# Tuning a minibinder against a bacterial acetyltransferase

The starting design was a 68-residue minibinder set against a GNAT-family acetyltransferase from Bacillaceae. All structures and binding outcomes described here came from computational prediction, not measurement.

Target sequence: MIQQIKTIQTLPKATIEQLHALQQLSYTSEQQLLTIDPFPPLLETINALATSADALIIRLESGQIVGFLQYDSTREDVVINKLVVHPDYFRQGIGSDLLETLIEDKRNTSIQVETAAKNTPAIKLYQKYGFHKAAQFYAAEGLQLLRLVRP

Starting binder: MSEEERKLNALVEKAKKRFEEEGIEISDEEIRKTLDVMVAARNHLGLKNMSDDELIKGYVQRYKEKHS

The binder met the target with its second helix, its third helix and the loop between them. Thr34, Met38 and Ala41 of helix 2 lay against the target's Pro38–Pro40 loop, while Val37, Ala40 and His44 reached target strand residues. The binder's loop contributed Leu45, Leu47 and Met50, and from helix 3, Arg62 and Lys66 formed salt bridges with the target's Asp37.

## Candidate 1: Y59N

Tyr59, in binder helix 3, only grazed the target's Pro38 and Leu43. With Y59N, the predicted interface was about as good as that of the running best, still the starting design, which was retained. Asparagine brushed only Leu43, while the binder's Val37 and Met38 gained packing nearby. The ring apparently contributed little that could not be made up elsewhere.

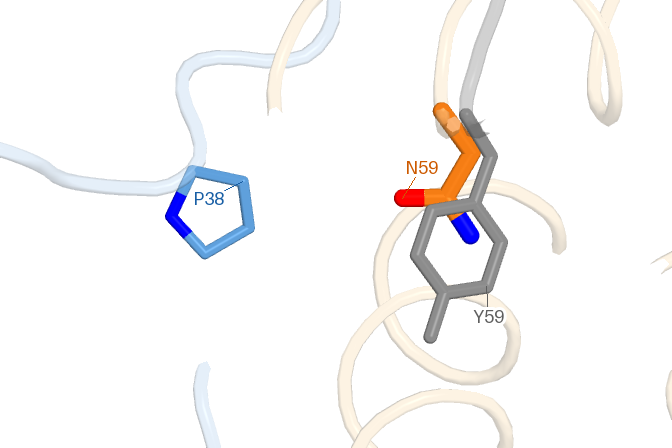
Y59N beside target Pro38, with the old side chain in gray, the new one in orange and target residues in blue. Only one of the repeated predictions is pictured each time, with dashes for its possible hydrogen bonds; the description keeps to bonds found in a majority of the models.

## Candidate 2: A40Y

Ala40, in binder helix 2, rested against the target's Ala139. The binder was modified through A40Y, and its predicted affinity fell. No reliable bound arrangement emerged, and the change was dropped. Two facing alanines allow a close approach, which probably left too little room for tyrosine.

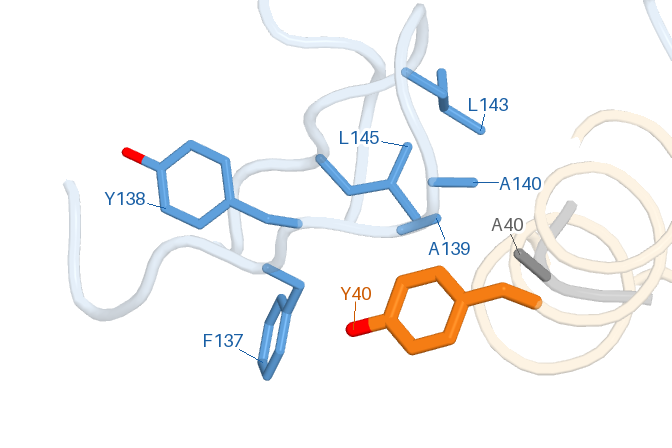
A40Y near target Phe137, Ala139, Ala140 and Leu145.

## Candidate 3: H44Q and K66H

The binder's His44 hydrogen-bonded to the target's Glu114 and packed against it, Phe137 and Leu145; Lys66 paired with the target's Asp37. With H44Q and K66H, predicted affinity fell steeply, and neither was kept. The complex could not be modelled with confidence. Glutamine lacks histidine's flat ring, and histidine is shorter than lysine and mostly uncharged, so either change could have been responsible.

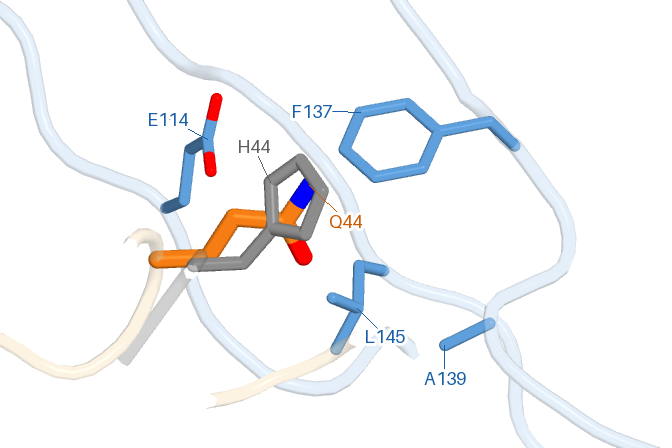
H44Q with target Glu114, Phe137, Ala139 and Leu145.

## Candidate 4: L45I

Leu45, in the binder's loop, packed against the target's Thr115. When it came to L45I, predicted binding stayed about where it was, and leucine remained. Isoleucine lay against target Pro40, Pro41 and Leu145 instead. The binder's Val37 and Met38 gained packing, but Arg62 lost its salt bridge, so gains and losses may have cancelled.

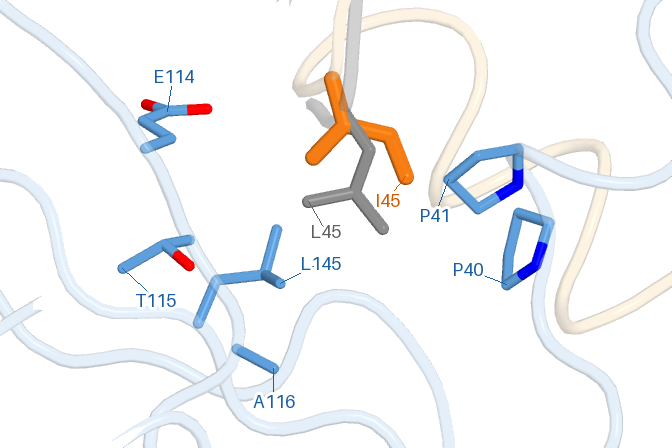
L45I among target Pro40, Pro41, Thr115 and Leu145.

## Candidate 5: N49L

Asn49, also in the binder's loop, skimmed the target's Ala48, Thr51 and Ser52. The modelled interface with N49L was roughly equal to that of the running best, which stood. Leucine found no lasting partner, suggesting that this edge position offered little surface for a hydrophobic group to cover.

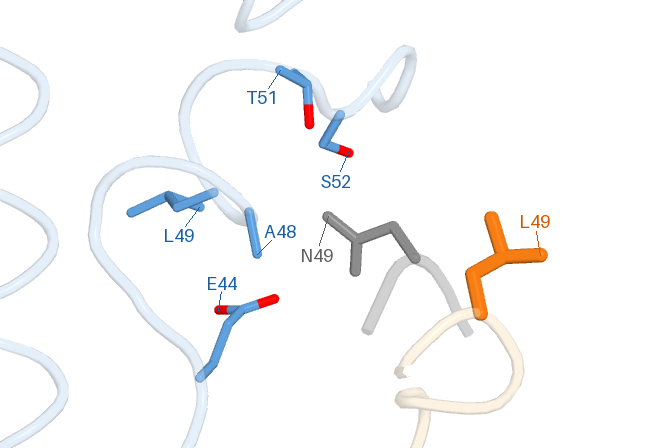
N49L near target Ala48, Thr51 and Ser52.

## Candidate 6: K57E and Q61A

Lys57 and Gln61, a turn apart in binder helix 3, had no persistent contact with the target. Through K57E and Q61A, the binder's predicted affinity rose, and this candidate became the running best. Neither new residue engaged the target, so contacts did not explain the gain. Alanine favors helices and glutamate alters the surface charge, making an indirect effect possible.

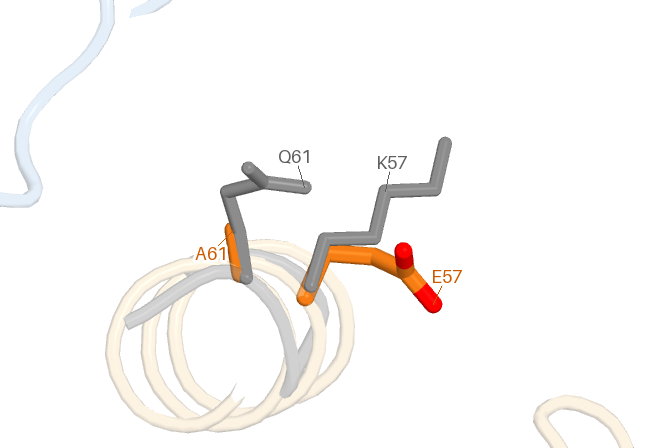
K57E and Q61A, with no target residue close enough to be drawn.

## Candidate 7: L55M and G58Y

In binder helix 3, Leu55 packed on the target's Pro40, and Gly58 lay just within reach of its Leu43. With L55M and G58Y, expected affinity dropped sharply, and both were discarded.

Tyrosine spread across target Pro38, Phe39, Pro40 and Leu43 and hydrogen-bonded to the Phe39 backbone. Methionine, however, made no steady contact, and the binder's Thr34 and His44 lost packing on target Pro38 and Glu114, respectively. The ring may have won its contacts by displacing better ones, though the two changes could not be separated.

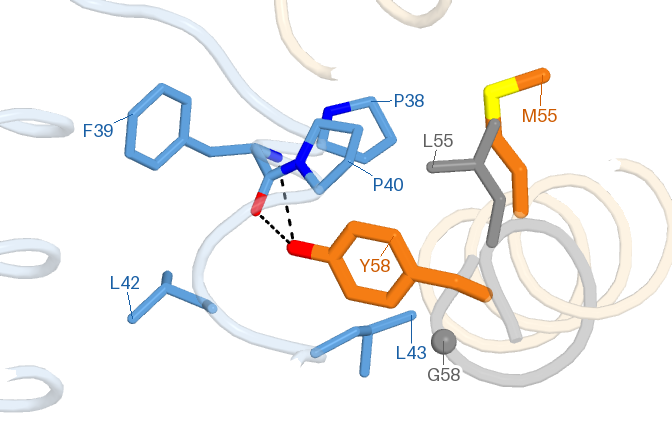
G58Y and L55M beside target Pro38, Phe39, Pro40 and Leu43.

## Candidate 8: L45I and L55K

In the running best, Leu45 lightly touched several target residues, including Phe39, Thr115 and Leu145, while Leu55 sat against the target's Pro40. As for L45I with L55K, predicted binding became much worse, and the pair was set aside. No dependable pose was found. Because L45I alone had been tolerated in the starting design, the likelier cause was lysine, which put a charge at a nonpolar contact.

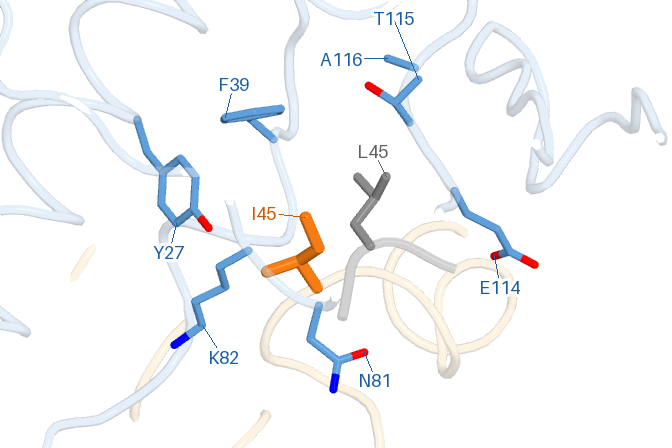
L45I near target Phe39, Asn81, Glu114 and Thr115.

## Candidate 9: N43D and N49S

The binder's Asn43, in helix 2, had no stable target contact, and Asn49 just brushed the target's Ser52. The predicted interface with N43D and N49S surpassed that of the running best, and both were carried forward.

Aspartate barely reached the target's Glu114, a like charge, and serine had no regular partner. Elsewhere, the binder's Val37 gained packing on target Ile36, and Met50 on target Pro40. The binder may have settled more snugly, but neither change could be credited alone.

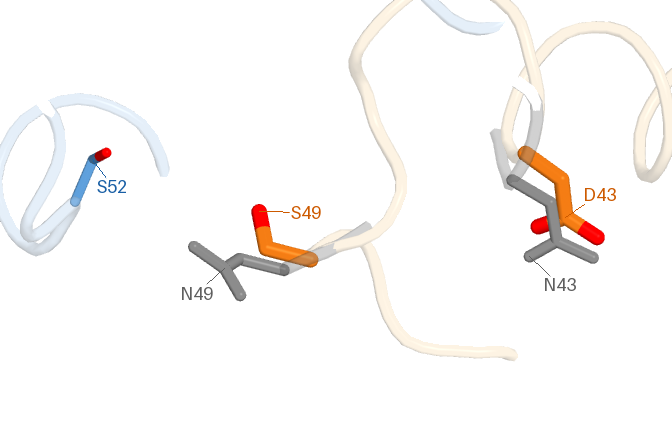
N49S and N43D, with target Ser52.

## Candidate 10: M38R and Y59H

The binder's Met38 packed on target Pro38 and Pro40, and Tyr59 now also lay against Pro38. Modified through M38R and Y59H, the binder lost much of its predicted affinity, so the running best was unchanged. Its placement on the target became uncertain. Position 59 had earlier accepted asparagine, which suggested, without proving, that charged arginine was a poor partner for the two nonpolar proline rings.

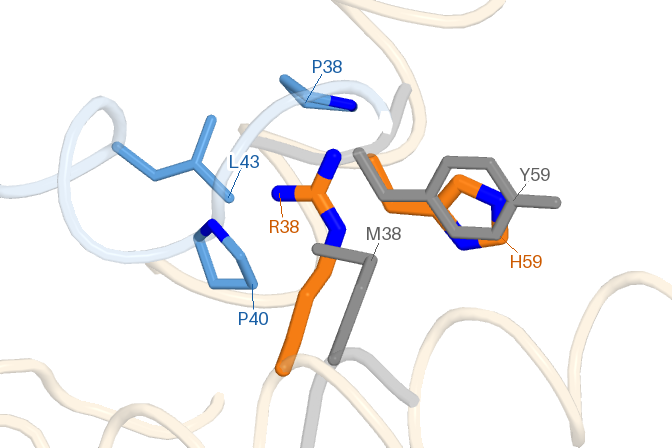
M38R and Y59H near target Pro38, Pro40 and Leu43.

## Candidate 11: M50F and K66T

Met50, in the binder's loop, packed on the target's Pro40, Leu43 and Glu44, and Lys66 formed a salt bridge with its Asp37. With M50F and K66T, computed affinity fell heavily, and neither was adopted.

Phenylalanine kept Leu43 and Glu44 but missed Pro40, while short, neutral threonine lost the salt bridge. The binder's Thr34 and Leu47 also lost proline contacts. A rigid ring, a missing charge or both could have loosened the fit.

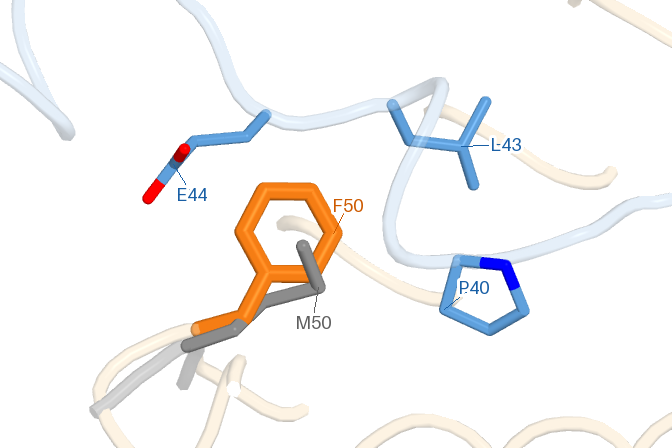
M50F against target Pro40, Leu43 and Glu44.

## Candidate 12: V37W and D43I

In binder helix 2, Val37 packed on the target's Ile36, and Asp43 grazed its Glu114. When it came to V37W and D43I, predicted binding worsened, and both were dropped.

Isoleucine still only grazed Glu114. Tryptophan reached target Ile36, Pro40, Ala139, Leu143 and Leu145 and hydrogen-bonded to the Pro38 backbone, but the binder's Met50 and Leu55 both came off Pro40. The large ring may have shifted the binder, although removing Asp43 could also have mattered.

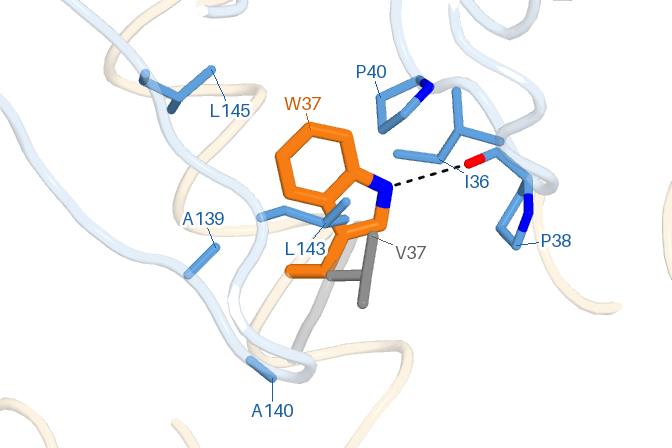
V37W among target Ile36, Pro38, Pro40, Ala139, Leu143 and Leu145.

## Candidate 13: L47Y and M50Y

The binder's Leu47 lay against target Pro41 and Glu44, and Met50 against Pro40, Leu43 and Glu44. The modelled interface with L47Y and M50Y was far poorer than that of the running best, which stood.

Tyr47 touched target Glu44 and Ala48, while Tyr50 packed on Leu43 and hydrogen-bonded to its backbone. Neither retained a proline contact, and the binder's Thr34 lost target Pro38. Together, the rings were probably too bulky for the loop to sit close.

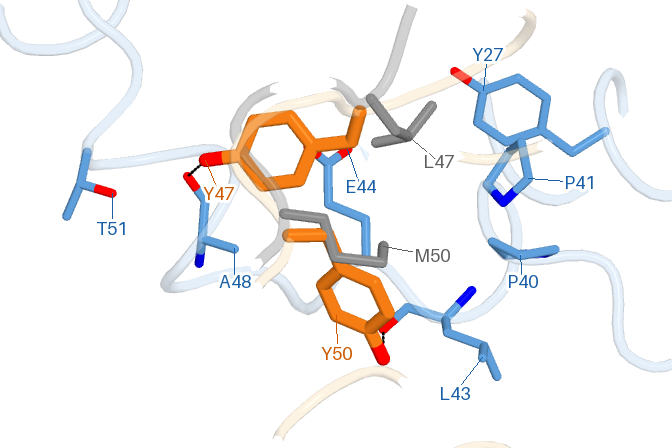
L47Y and M50Y near target Pro40, Pro41, Leu43, Glu44 and Ala48.

## Candidate 14: L47A

The binder's Leu47 still rested on the target's Pro41 and Glu44. Through L47A alone, predicted affinity rose markedly, giving a new running best.

Alanine packed on both Pro40 and Pro41 of the target. The binder's Ala41 gained target Phe39, and Leu45 gained Leu143 and Leu145. Leucine at position 47 had probably acted as a spacer, and trimming it to a methyl group let neighboring residues close onto the surface.

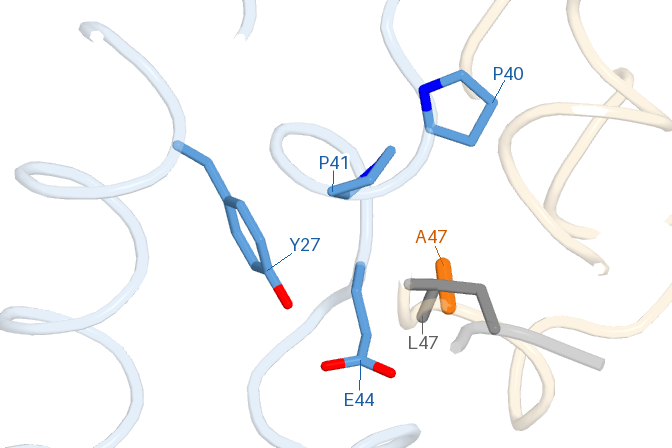
L47A with target Tyr27, Pro40, Pro41 and Glu44.

## Candidate 15: A41F

Ala41, in binder helix 2, packed on the target's Phe39 and Pro40. With A41F, predicted affinity fell sharply, so alanine was retained.

The ring added target Ile36, Ala139, Leu143 and Leu145 to those partners. However, the binder's Leu45 lost Leu143 and Ala47 lost Pro41, both contacts present after L47A. Phenylalanine seemed to prop open an interface that had already fitted closely.

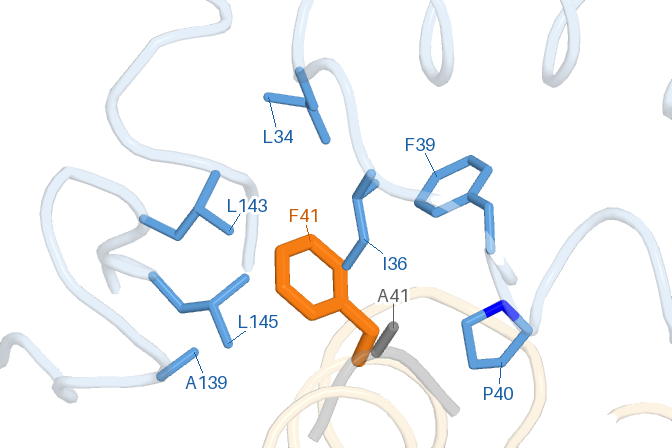
A41F among target Ile36, Phe39, Pro40, Ala139, Leu143 and Leu145.

## Candidate 16: A40G and M50L

The binder's Ala40 touched target Ala139, and Met50 covered target Pro40, Leu43 and Glu44. As for A40G with M50L, predicted binding held about steady, and the running best was kept.

Glycine only skimmed target Ala139 and Leu143, while leucine preserved the Pro40 and Leu43 contacts. The binder's Ser49 gained a hydrogen bond to target Glu44, but Thr34, Ala41 and Arg42 lost packing. These modest changes apparently preserved the overall fit.

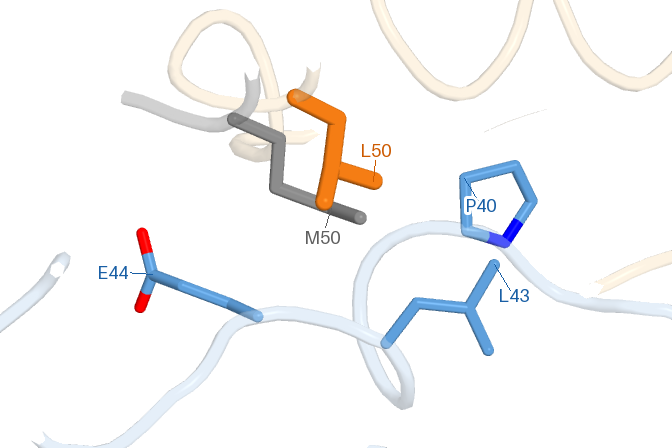
M50L against target Pro40, Leu43 and Glu44.

## What the predictions favor

The best design overall was candidate 14, which carried N43D, L47A, N49S, K57E and Q61A. Its interface was modelled with confidence, and it was predicted to bind far better than the start.

Final binder: MSEEERKLNALVEKAKKRFEEEGIEISDEEIRKTLDVMVAARDHLGAKSMSDDELIEGYVARYKEKHS

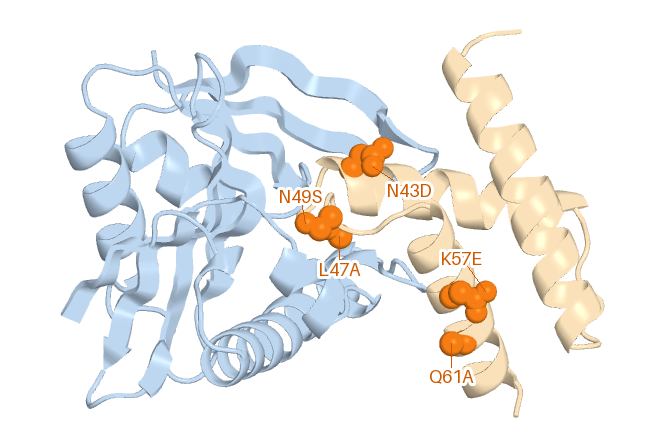
The final complex, with the target in pale blue, the binder in pale orange and the side chains that differ from the start as orange spheres.

The predictions favored a close, mostly nonpolar fit around the target's Pro38, Phe39, Pro40 and Pro41. That meant small side chains at binder positions 40, 41 and 47, with alanine at 47 giving the clearest single gain. Medium-sized nonpolar residues at 37, 38, 45, 50 and 55 completed the packing, with some latitude for isoleucine at 45 and leucine at 50.

Polar contacts flanked this patch: the binder's His44 bonded to target Glu114, and its Arg62 and Lys66 paired with target Asp37. Candidates that replaced His44 or Lys66 fared much worse, though always with a second change present. The changes at 43, 49, 57 and 61 helped in pairs, for reasons direct contacts did not reveal.

The main things to avoid were added bulk and charge against the prolines. Every candidate that introduced a large aromatic ring, at 37, 40, 41, 47, 50 or 58, was predicted to bind worse, as were those with a positive charge at 38 or 55, although only positions 40 and 41 were tested singly. In these models, the target favored side chains compact enough to let their neighbors reach the surface.